The surface this antibody covers is a patchwork. It takes in a helix near the target's N-terminus, a second helix that runs through a turn into a strand, and neighbouring loops, with charged, polar and greasy side chains lying close together. The target is a DUF4258 domain-containing protein from Desulfonatronovibrionaceae, possibly just one domain of it.

Target sequence: MNTLVKMQEALEKRNIIWRRHVLSRMLERNISRDDVFNAIQDGEIIESYPEDKPYPSYLISGFSGNKRIHVVASWDDGAQAVYIITAYIPDEDHFQENGIARKARQ

The binder is an antibody Fv, with its heavy and light chains each numbered sequentially.

Starting design: VH: EVQLQQSGPELVKPGASVKVSCKASGYTSTNGRMYWVKQNHGESLEWIAYIRIPNGITFYNQKFQGKATVTLDKSSSTAFMHLNSLTSEDSAVYYCARSHGTDLFWGQGTLVTVSA VL: QAVVTQESALTTSPGETVTLTCRSSTGAIADGVRVNWVQEKPDHLFSGLIGVASYRLPGVPARFSGSLTGDKAVLTITGAQTEDEAIYFCALTDNRTAVFGGGTKLTVL

Folding the sequences together gives this model.
């Protein structure tokens, strides 16, 4: 099952829900709603969290223009809806230069 | 290694249609964009359209709306571009190019010649 | 979308550093606009160099670097070689459109 494709289709239908406080945190990080949209549309799932409640969630890494954006999103399969939980720009302390592979600790 | 193999050259008469194919091999990813690009005689490049892989959603340069139609056959990993109502101004080399993440790969080009 | 402008031609010598530029007619390159660099060698051989801003594609020599400075995108070739003689295109793309520059013909003498 390709959950990312389902999320991308839901975004085209504007079936996207922003979790409480996520928009204010995005503003602090200079990440727009369009940045999140672009990152999901051109991105890939790099981690999956199947035990998350109420819905499984995924870490998506993608680009908005020349910025790599990480988006944590959950997928409601019943409603065919994407919930945006958080978005951030990956930093060098936790991810390698490619922005995808996690750095090993010391 | 990722490769994009395009169909061979086309020689056609004005008013005809052509269908250019672009077959991808060597990919491990399931998503991306397939772009179609026209190279004019003066060597300039024009973007025609792109199609999202695998869901098939398309976006067109307004200049080519009505002229070009792009499609995707998921079962064969092949993208297609159909050009209708050809004129001599459509004579060009046409490319497919595929992007995913930071990757960008180009096909070898397909020469289309429209001659009476 | 806007017109994308590049130098029409540049000449350099082996070992020199050369800089190619790419500008949008609308000024600053907007957030959400991706910059690609592509090399065309004789017989219409197109190869991607820079897929997103500064990310070199696999197999591209380290002498090629991309950057985004103010209102322009820049491709730098540090220590140009004779095989770098080619036409270089930039492209500006977003989620709906793409626009190519006119291309820069680089001559290495």
């Amino acid at each position: 099952m390709n959950t990312l494709v389902k999320m991308q289709e839901a975004l085209e239908k504007r079936n996207i829900i922003w979790r409480r406080h996520v928009l204010s945190r995005m503003l602090e990080r200079n990440i727009s709603r369009d940045d999140v949209f672009n990152a999901i549309q051109d991105g890939e799932i790099i981690e999956s969290y199947p035990e998350d409640k109420p819905y499984p969630s995924y870490l998506i890494s993608g680009f908005s223009g020349n910025k790599r954006i990480h988006v944590v999103a959950s997928w409601d399969d019943g409603a065919q809806a994407v919930y945006i939980i958080t978005a951030y720009i990956p930093d060098e302390d936790h991810f390698q230069e490619n922005g995808i592979a996690r750095k090993a600790r010391q | 290694e990722v490769q994009l193999q395009q169909s061979g050259p086309e020689l056609v008469k004005p008013g005809a249609s052509v269908k250019v194919s672009c077959k991808a091999s060597g990919y491990t990813s399931t998503n991306g964009r397939m772009y179609w690009v026209k190279q004019n005689h003066g060597e300039s490049l024009e973007w025609i359209a792109y199609i999202r892989i695998p869901n098939g959603i398309t976006f067109y340069n307004q200049k080519f709306q009505g002229k070009a139609t792009v499609t995707l056959d998921k079962s064969s990993s092949t993208a297609f571009m159909h050009l209708n109502s050809l004129t001599s101004e459509d004579s060009a080399v046409y490319y497919c190019a595929r992007s995913h993440g930071t990757d960008l790969f180009w096909g070898q080009g397909t020469l289309v010649t429209v001659s009476a | 979308q806007a017109v994308v402008t590049q130098e029409s031609a540049l000449t350099t010598s082996p070992g020199e550093t050369v800089t190619l530029t790419c500008r949008s007619s609308t000024g600053a390159i907007a957030d959400g606009v991706r910059v690609n660099w592509v090399q065309e060698k004789p017989d219409h051989l197109f190869s991607g160099l820079i897929g997103v801003a500064s990310y070199r594609l696999p197999g591209v020599p380290a002498r090629f670097s991309g950057s985004l400075t103010g209102d322009k995108a820049v491709l730098t070739i540090t220590g140009a070689q004779t095989e770098d003689e080619a036409i270089y295109f930039c492209a500006l793309t977003d989620n709906r459109t793409a626009v190519f520059g006119g291309g820069t013909k680089l001559t290495v003498l």

All structures and outcomes here come from computation, and none from experiment. Each design is compared with the baseline, the best design up to that point.

At the outset, the heavy chain reaches the target's Val5 and Glu12 on the first helix, and Gln41 through Glu44 further along, where heavy Arg33 and heavy Arg52 form salt bridges with Asp42. The light chain gathers around the target's Phe63, Gly65 and Asn66.

What happens when light R34V puts a short, branched side chain into CDR-L1? The design is predicted to bind much more weakly. Light Arg34 lies against the target's Gly65, near acidic Asp42, and with valine there is no reliable model of the complex. Losing the arginine's reach and positive charge is a plausible cause.

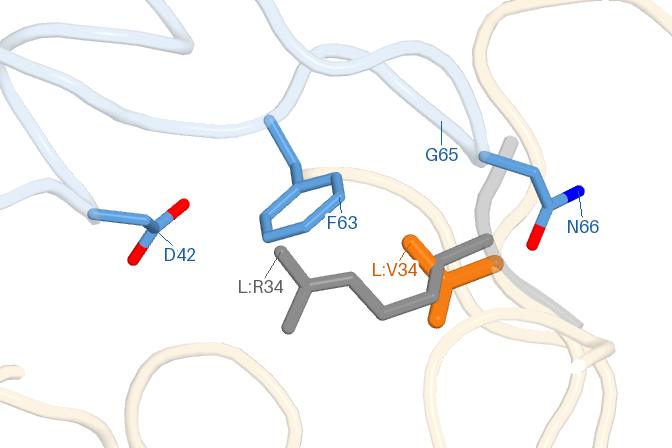
Light R34V near Asp42, Phe63, Gly65 and Asn66, with the old side chain in gray, the new one in orange and the target's residues in blue. Throughout, dashed lines are the polar contacts of just the one model drawn; only those that persist from model to model count as bonds in the text.

How does an aromatic ring fare in CDR-L2, with light V52F? Predicted binding is about the same. Phenylalanine touches the target's Phe63 and Asn66, just as valine does, so the ring finds no new partner. Elsewhere, light Arg34 gains a salt bridge to the target's Asp42, while light Tyr55 loses its hydrogen bond to the backbone of the target's Glu97. The baseline stays.

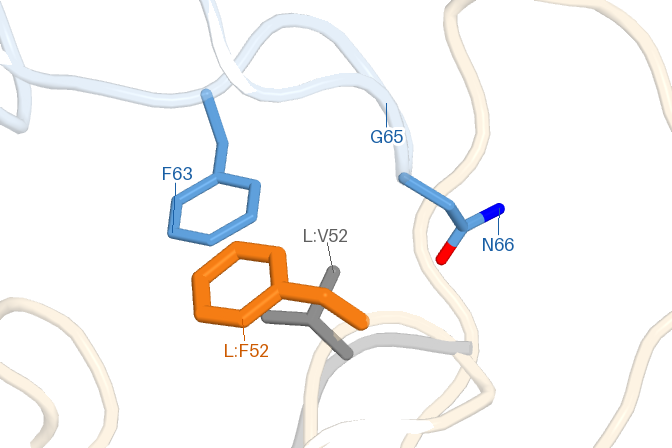
Light V52F beside the target's Phe63, Gly65 and Asn66.

And the same ring one position along, in light A53F? This design is predicted to bind more weakly. Light Ala53 nestles against the target's Asn66 and hydrogen-bonds to it through its own backbone. The mutant cannot be placed with confidence, perhaps because so close an approach leaves little room for a ring.

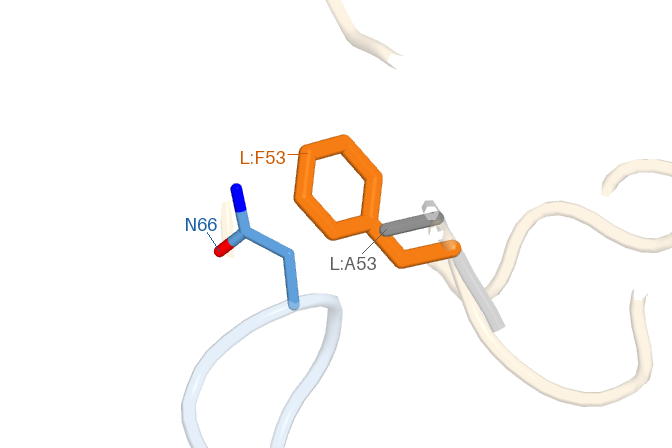
Light A53F next to the target's Asn66.

What about light R34Y together with light Y55W? Much weaker binding is predicted. In the baseline, light Arg34 covers the target's Gly65, while light Tyr55 touches the target's Phe63 and Asn98 and bonds to the Glu97 backbone. The pair removes a charge and a hydroxyl at once, and without a trustworthy structure we cannot divide the blame.

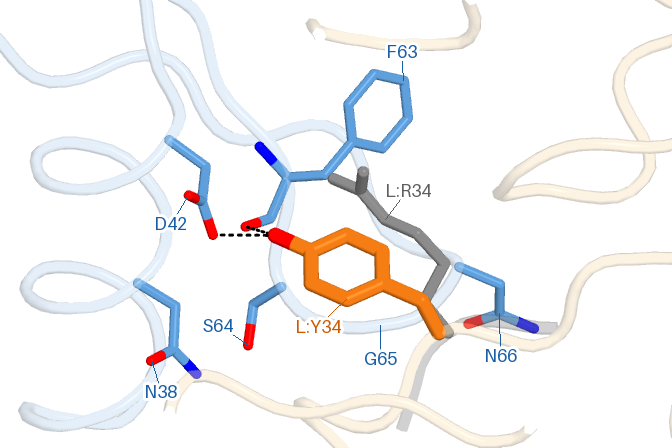
Light R34Y with the target's Asn38, Asp42 and Phe63 through Asn66.

Turning to CDR-H2, what does heavy P54R do? It is predicted to make binding much weaker. Heavy Pro54 rests on the target's Val5, a nonpolar contact, and the arginine version settles into no dependable arrangement. A charged group is probably a poor match for this greasy part of the helix.

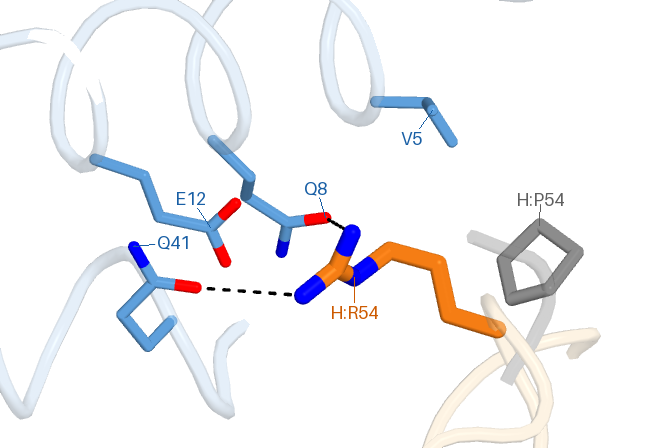
Heavy P54R near the target's Val5, Gln8, Glu12 and Gln41.

Does one extra carbon matter, as in light V35L? The predicted strength of binding hardly moves. Light Val35 both touches the target's Asn66 and bonds to it through the backbone. Leucine keeps the bond but gives up the packing, and light Tyr55 loses its bond to the target's Glu97. The backbone may be what counts most here, and the baseline keeps valine.

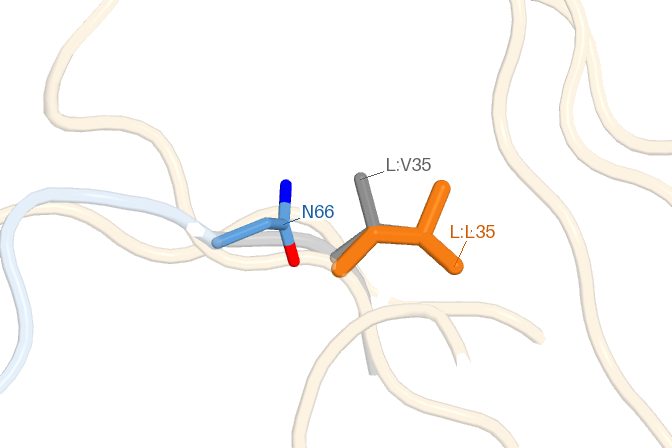
Light V35L beside the target's Asn66.

Suppose light R34N and light A53L arrive together? The design is predicted to bind far more weakly. The old residues meet the target's Gly65 and Asn66 respectively, and the new ones yield no convincing complex. Asparagine is polar but short and uncharged, and leucine may crowd the space alanine occupies. Either could be responsible.

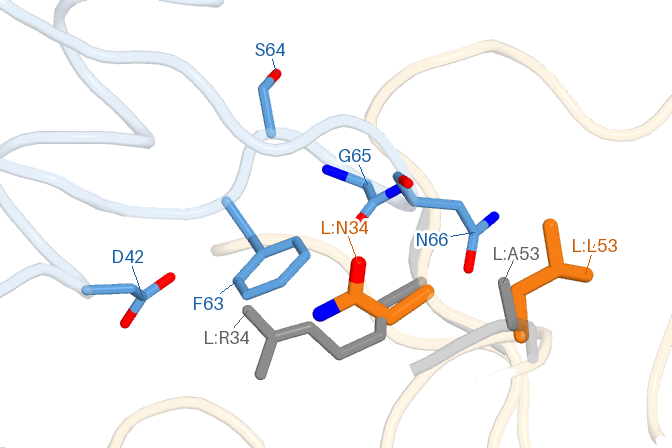
Light R34N and A53L, laid onto the earlier design's pose, with the target's Asp42 and Phe63 through Asn66.

What comes of pairing heavy P54L with light G32R? Binding is predicted to be essentially unchanged. Heavy Leu54 keeps proline's contact with the target's Val5 and adds Leu4. Nearby, heavy Asn55 gains a hydrogen bond to the target's Gln8, and heavy Thr30 loses its bond to the target's Asn2. Light Gly32 only grazes the target's Asn38, Ser64 and Gly65, and arginine merely brushes the last two. A flat result could mean that both mutations are neutral or that they cancel. The pair is not kept.

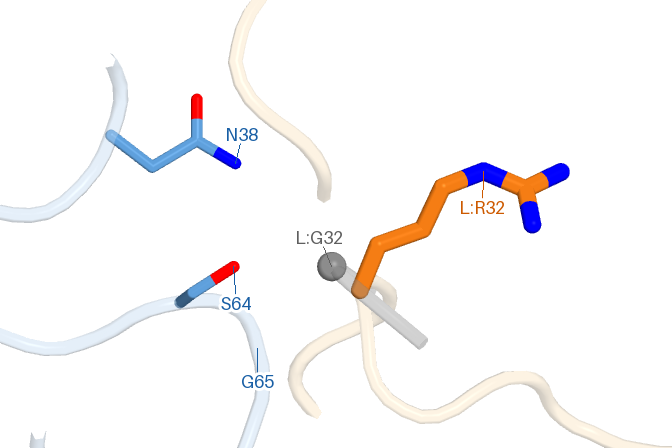
Light G32R near the target's Asn38, Ser64 and Gly65.

Where does light V35Y leave us? It leaves a design predicted to bind much more weakly. Valine's backbone bond and packing with the target's Asn66 give way to an uncertain structure. Since leucine is tolerated here, the likely trouble is the larger, rigid ring, which may push the loop away from Asn66.

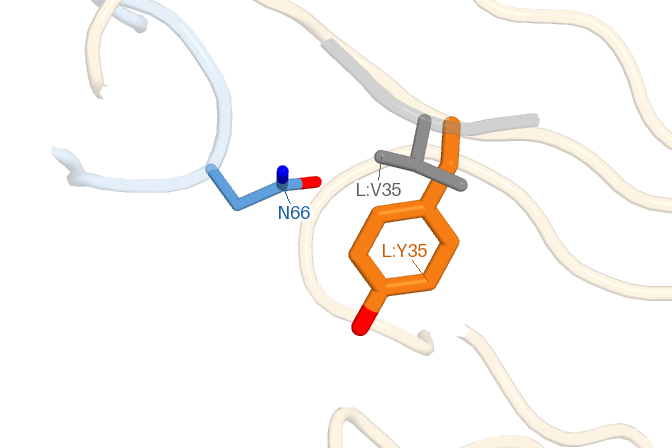
Light V35Y next to the target's Asn66.

What if the glycine in CDR-L1 becomes leucine, through light G32L? The prediction is for weaker binding. Light Gly32 has only glancing contact with the target, and the mutant has no well-defined position, so contacts explain little. Leucine may be out of place near the target's polar Asn38 and Ser64, or the loop may need glycine's flexibility.

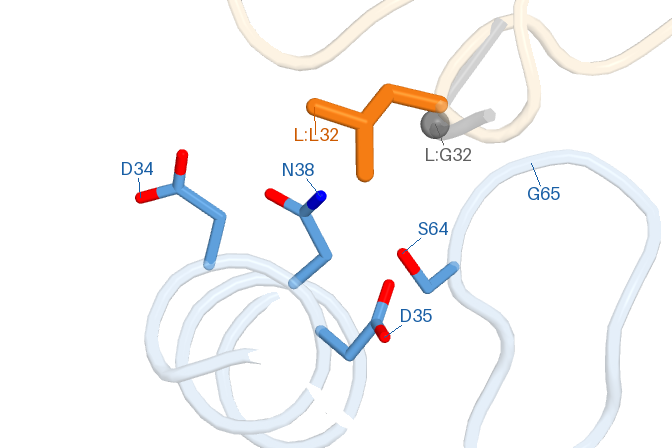
Light G32L among the target's Asp34, Asp35, Asn38, Ser64 and Gly65.

How does heavy P54L behave by itself? It is predicted to bind more tightly, and it becomes the baseline. Leucine spans the target's Leu4 and Val5, where proline reaches only Val5, and covering more nonpolar surface is the likely benefit. Heavy Ser29 and Asn55 gain hydrogen bonds to the target's Glu44 and Gln8, while heavy Thr30 and light Tyr55 lose theirs to the target's Asn2 and Glu97. In hindsight, light G32R probably offset this gain in the earlier pair.

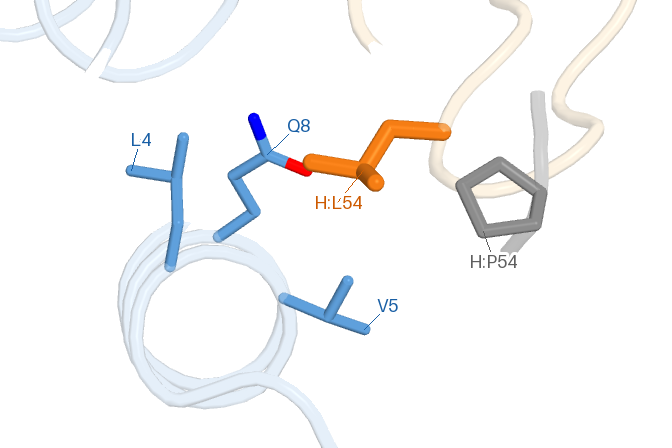
Heavy P54L with the target's Leu4, Val5 and Gln8.

On this baseline, what is the effect of light R34P? Binding is predicted to be far weaker. The arginine's contact with the target's Gly65 has no reliably modelled replacement. Proline removes length and charge, and it also constrains the backbone between light Val33 and light Val35, which both bond to the target's Asn66.

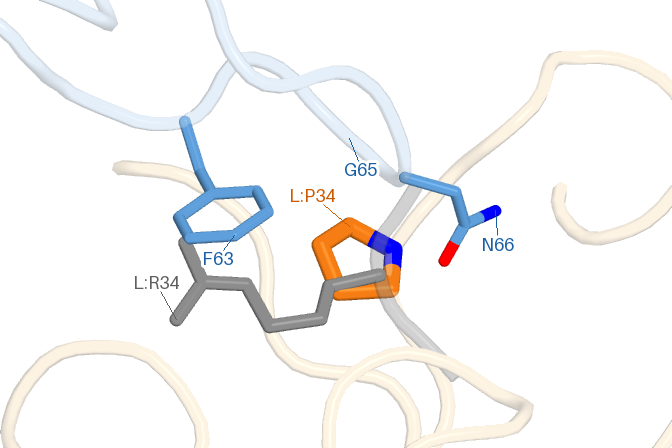
Light R34P near the target's Phe63, Gly65 and Asn66.

And a longer aliphatic side chain, with light R34L? This too is predicted to bind much more weakly, with no credible complex to inspect. Leucine could in principle lie against the target's Gly65 as arginine's stem does, so the result suggests that nonpolar bulk is not enough at this position.

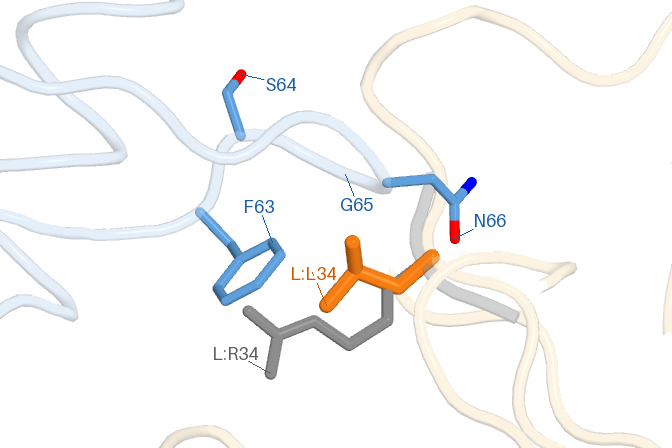
Light R34L, laid onto the earlier design's pose, with the target's Phe63 through Asn66.

What follows when heavy N55L replaces a hydrogen-bonding residue with a greasy one? The design is predicted to bind more tightly and takes over as the baseline. Heavy Asn55 bonds to the target's Gln8, whereas leucine lies across both Gln8 and Glu9, and heavy Leu54 now touches Gln8 as well. Glutamine and glutamate have hydrocarbon stems beneath their polar tips. Covering those may be worth more than an exposed hydrogen bond that water can supply just as well.

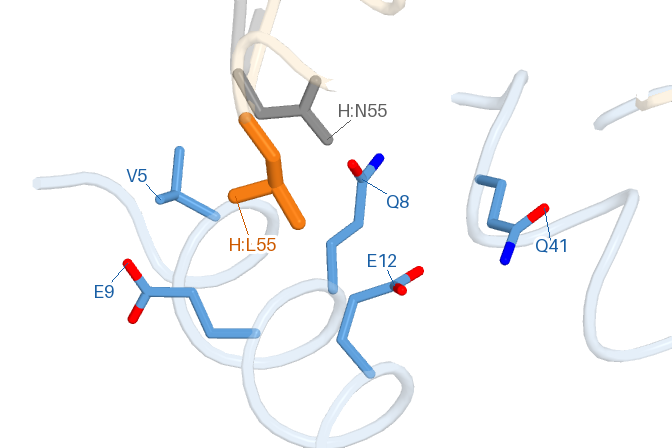
Heavy N55L among the target's Val5, Gln8, Glu9, Glu12 and Gln41.

What about heavy G101D in CDR-H3, combined with light V33F? Tighter binding is predicted, and both mutations join the baseline. Heavy Gly101 scarcely reaches the target's Asp42, but aspartate forms a salt bridge with the target's Arg68. Light Phe33 retains valine's backbone bond to the target's Asn66. The new charge pair is an appealing explanation, but neither mutation appears alone, so the credit belongs to the combination.

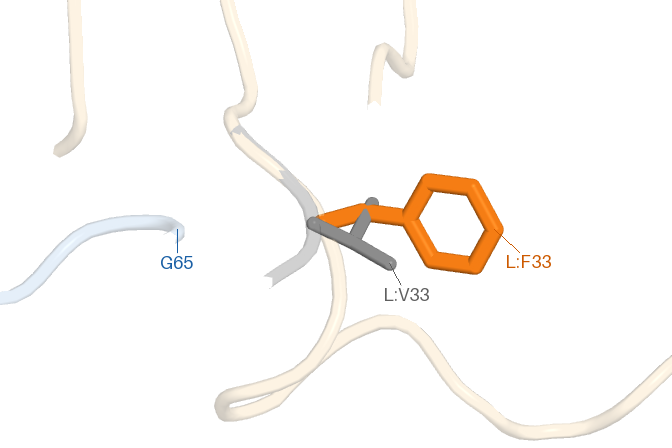
Light V33F near the target's Gly65.

In CDR-H1, how does heavy N31Y turn out? It is predicted to bind much more weakly. In the baseline, heavy Asn31 hydrogen-bonds to the target's backbone at Gln41 and Gly43. Tyrosine exchanges those bonds for packing against the target's Leu4 and Glu44. Heavy Ser29 also loses its bond to the target's Glu44, and heavy Ile57 its contact with the target's Glu12. Although heavy Arg52 gains a bond to the target's Gln41 backbone and light Arg34 a salt bridge to the target's Asp42, these apparently do not compensate.

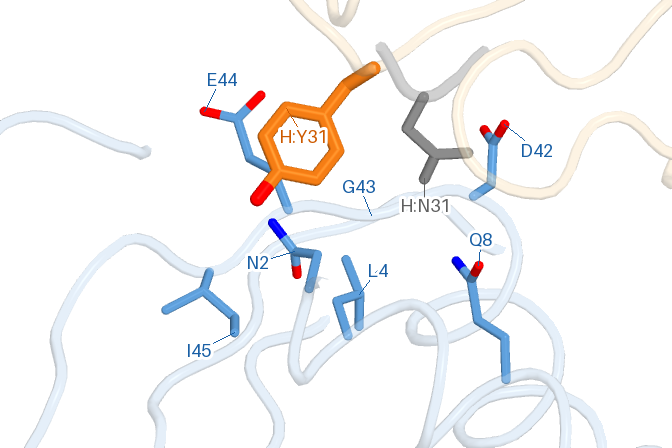
Heavy N31Y with the target's Asn2, Leu4, Gln8 and Asp42 through Ile45.

What about a small polar residue there, with heavy N31S? Again the design is predicted to bind far more weakly. Serine touches and hydrogen-bonds to the target's Glu44, but asparagine's links to the Gln41 and Gly43 backbone are gone. Since a large and a small replacement share that loss, the fit of the amide to this turn seems to be what matters.

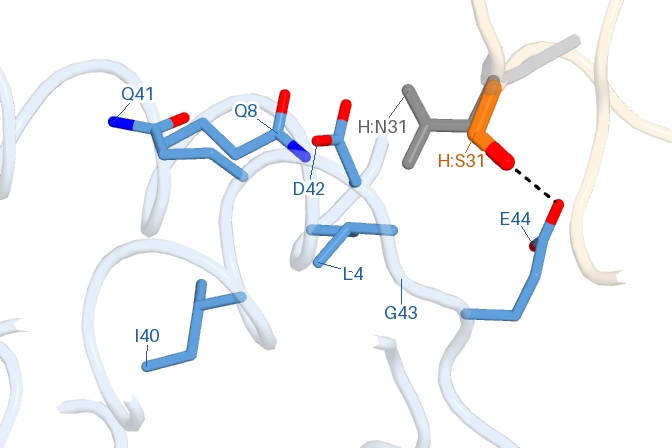
Heavy N31S with the target's Leu4, Gln8 and Ile40 through Glu44.

What happens with light R34K, which exchanges one basic residue for another? Predicted binding stays about level, and the baseline keeps arginine. Lysine preserves the contact with the target's Gly65 and forms a salt bridge with Asp42, while heavy Arg52 gains a hydrogen bond to the target's Gln41. Set beside valine, proline and leucine, this suggests that the position needs a long, positively charged side chain, even though arginine's own salt bridge appears in only some models.

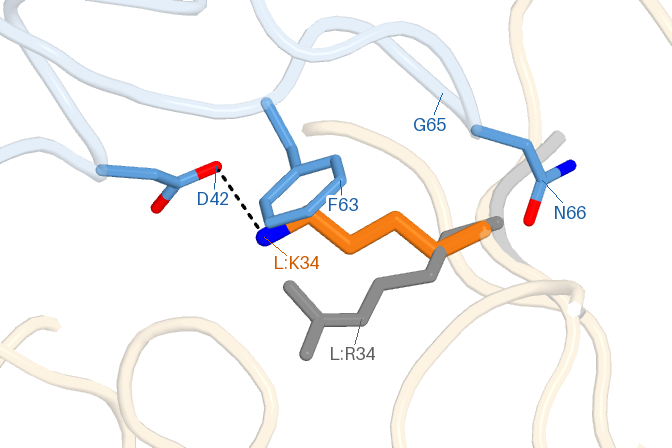
Light R34K with the target's Asp42, Phe63, Gly65 and Asn66.

The best design overall carries heavy P54L, N55L and G101D, along with light V33F. Its interface is modelled with confidence, and it is predicted to bind much more tightly than the starting design.

Final design: VH: EVQLQQSGPELVKPGASVKVSCKASGYTSTNGRMYWVKQNHGESLEWIAYIRILLGITFYNQKFQGKATVTLDKSSSTAFMHLNSLTSEDSAVYYCARSHDTDLFWGQGTLVTVSA VL: QAVVTQESALTTSPGETVTLTCRSSTGAIADGFRVNWVQEKPDHLFSGLIGVASYRLPGVPARFSGSLTGDKAVLTITGAQTEDEAIYFCALTDNRTAVFGGGTKLTVL

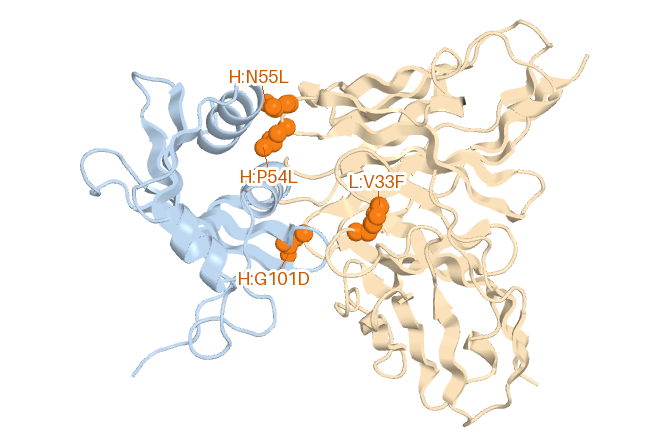
The whole final complex, with the target in pale blue, the binder in pale orange and the side chains that differ from the start as orange spheres.

So what does this target want from a binder? Along its first helix, the predictions favor leucines at heavy 54 and 55, covering the target's Leu4, Val5, Gln8 and Glu9, and they disfavor arginine at heavy 54. At the turn through the target's Gln41 and Gly43, they favor keeping heavy Asn31 and its bonds to the backbone. Near the target's Asp42 and Gly65, they favor arginine or lysine at light 34, where every uncharged replacement tried, alone or paired, is predicted to weaken binding greatly. Heavy Arg33 and Arg52, never varied, pair with the target's Asp42 and Glu12 in the final model. Aspartate at heavy 101, facing the target's Arg68, is favored in combination with phenylalanine at light 33.

The target's Asn66 is held by the backbone of light 33, 35 and 53, and here the predictions favor compact side chains at light 35 and 53, with no aromatic ring at either. They also favor leaving glycine at light 32, and they offer no reward for enlarging light 52 against the target's Phe63.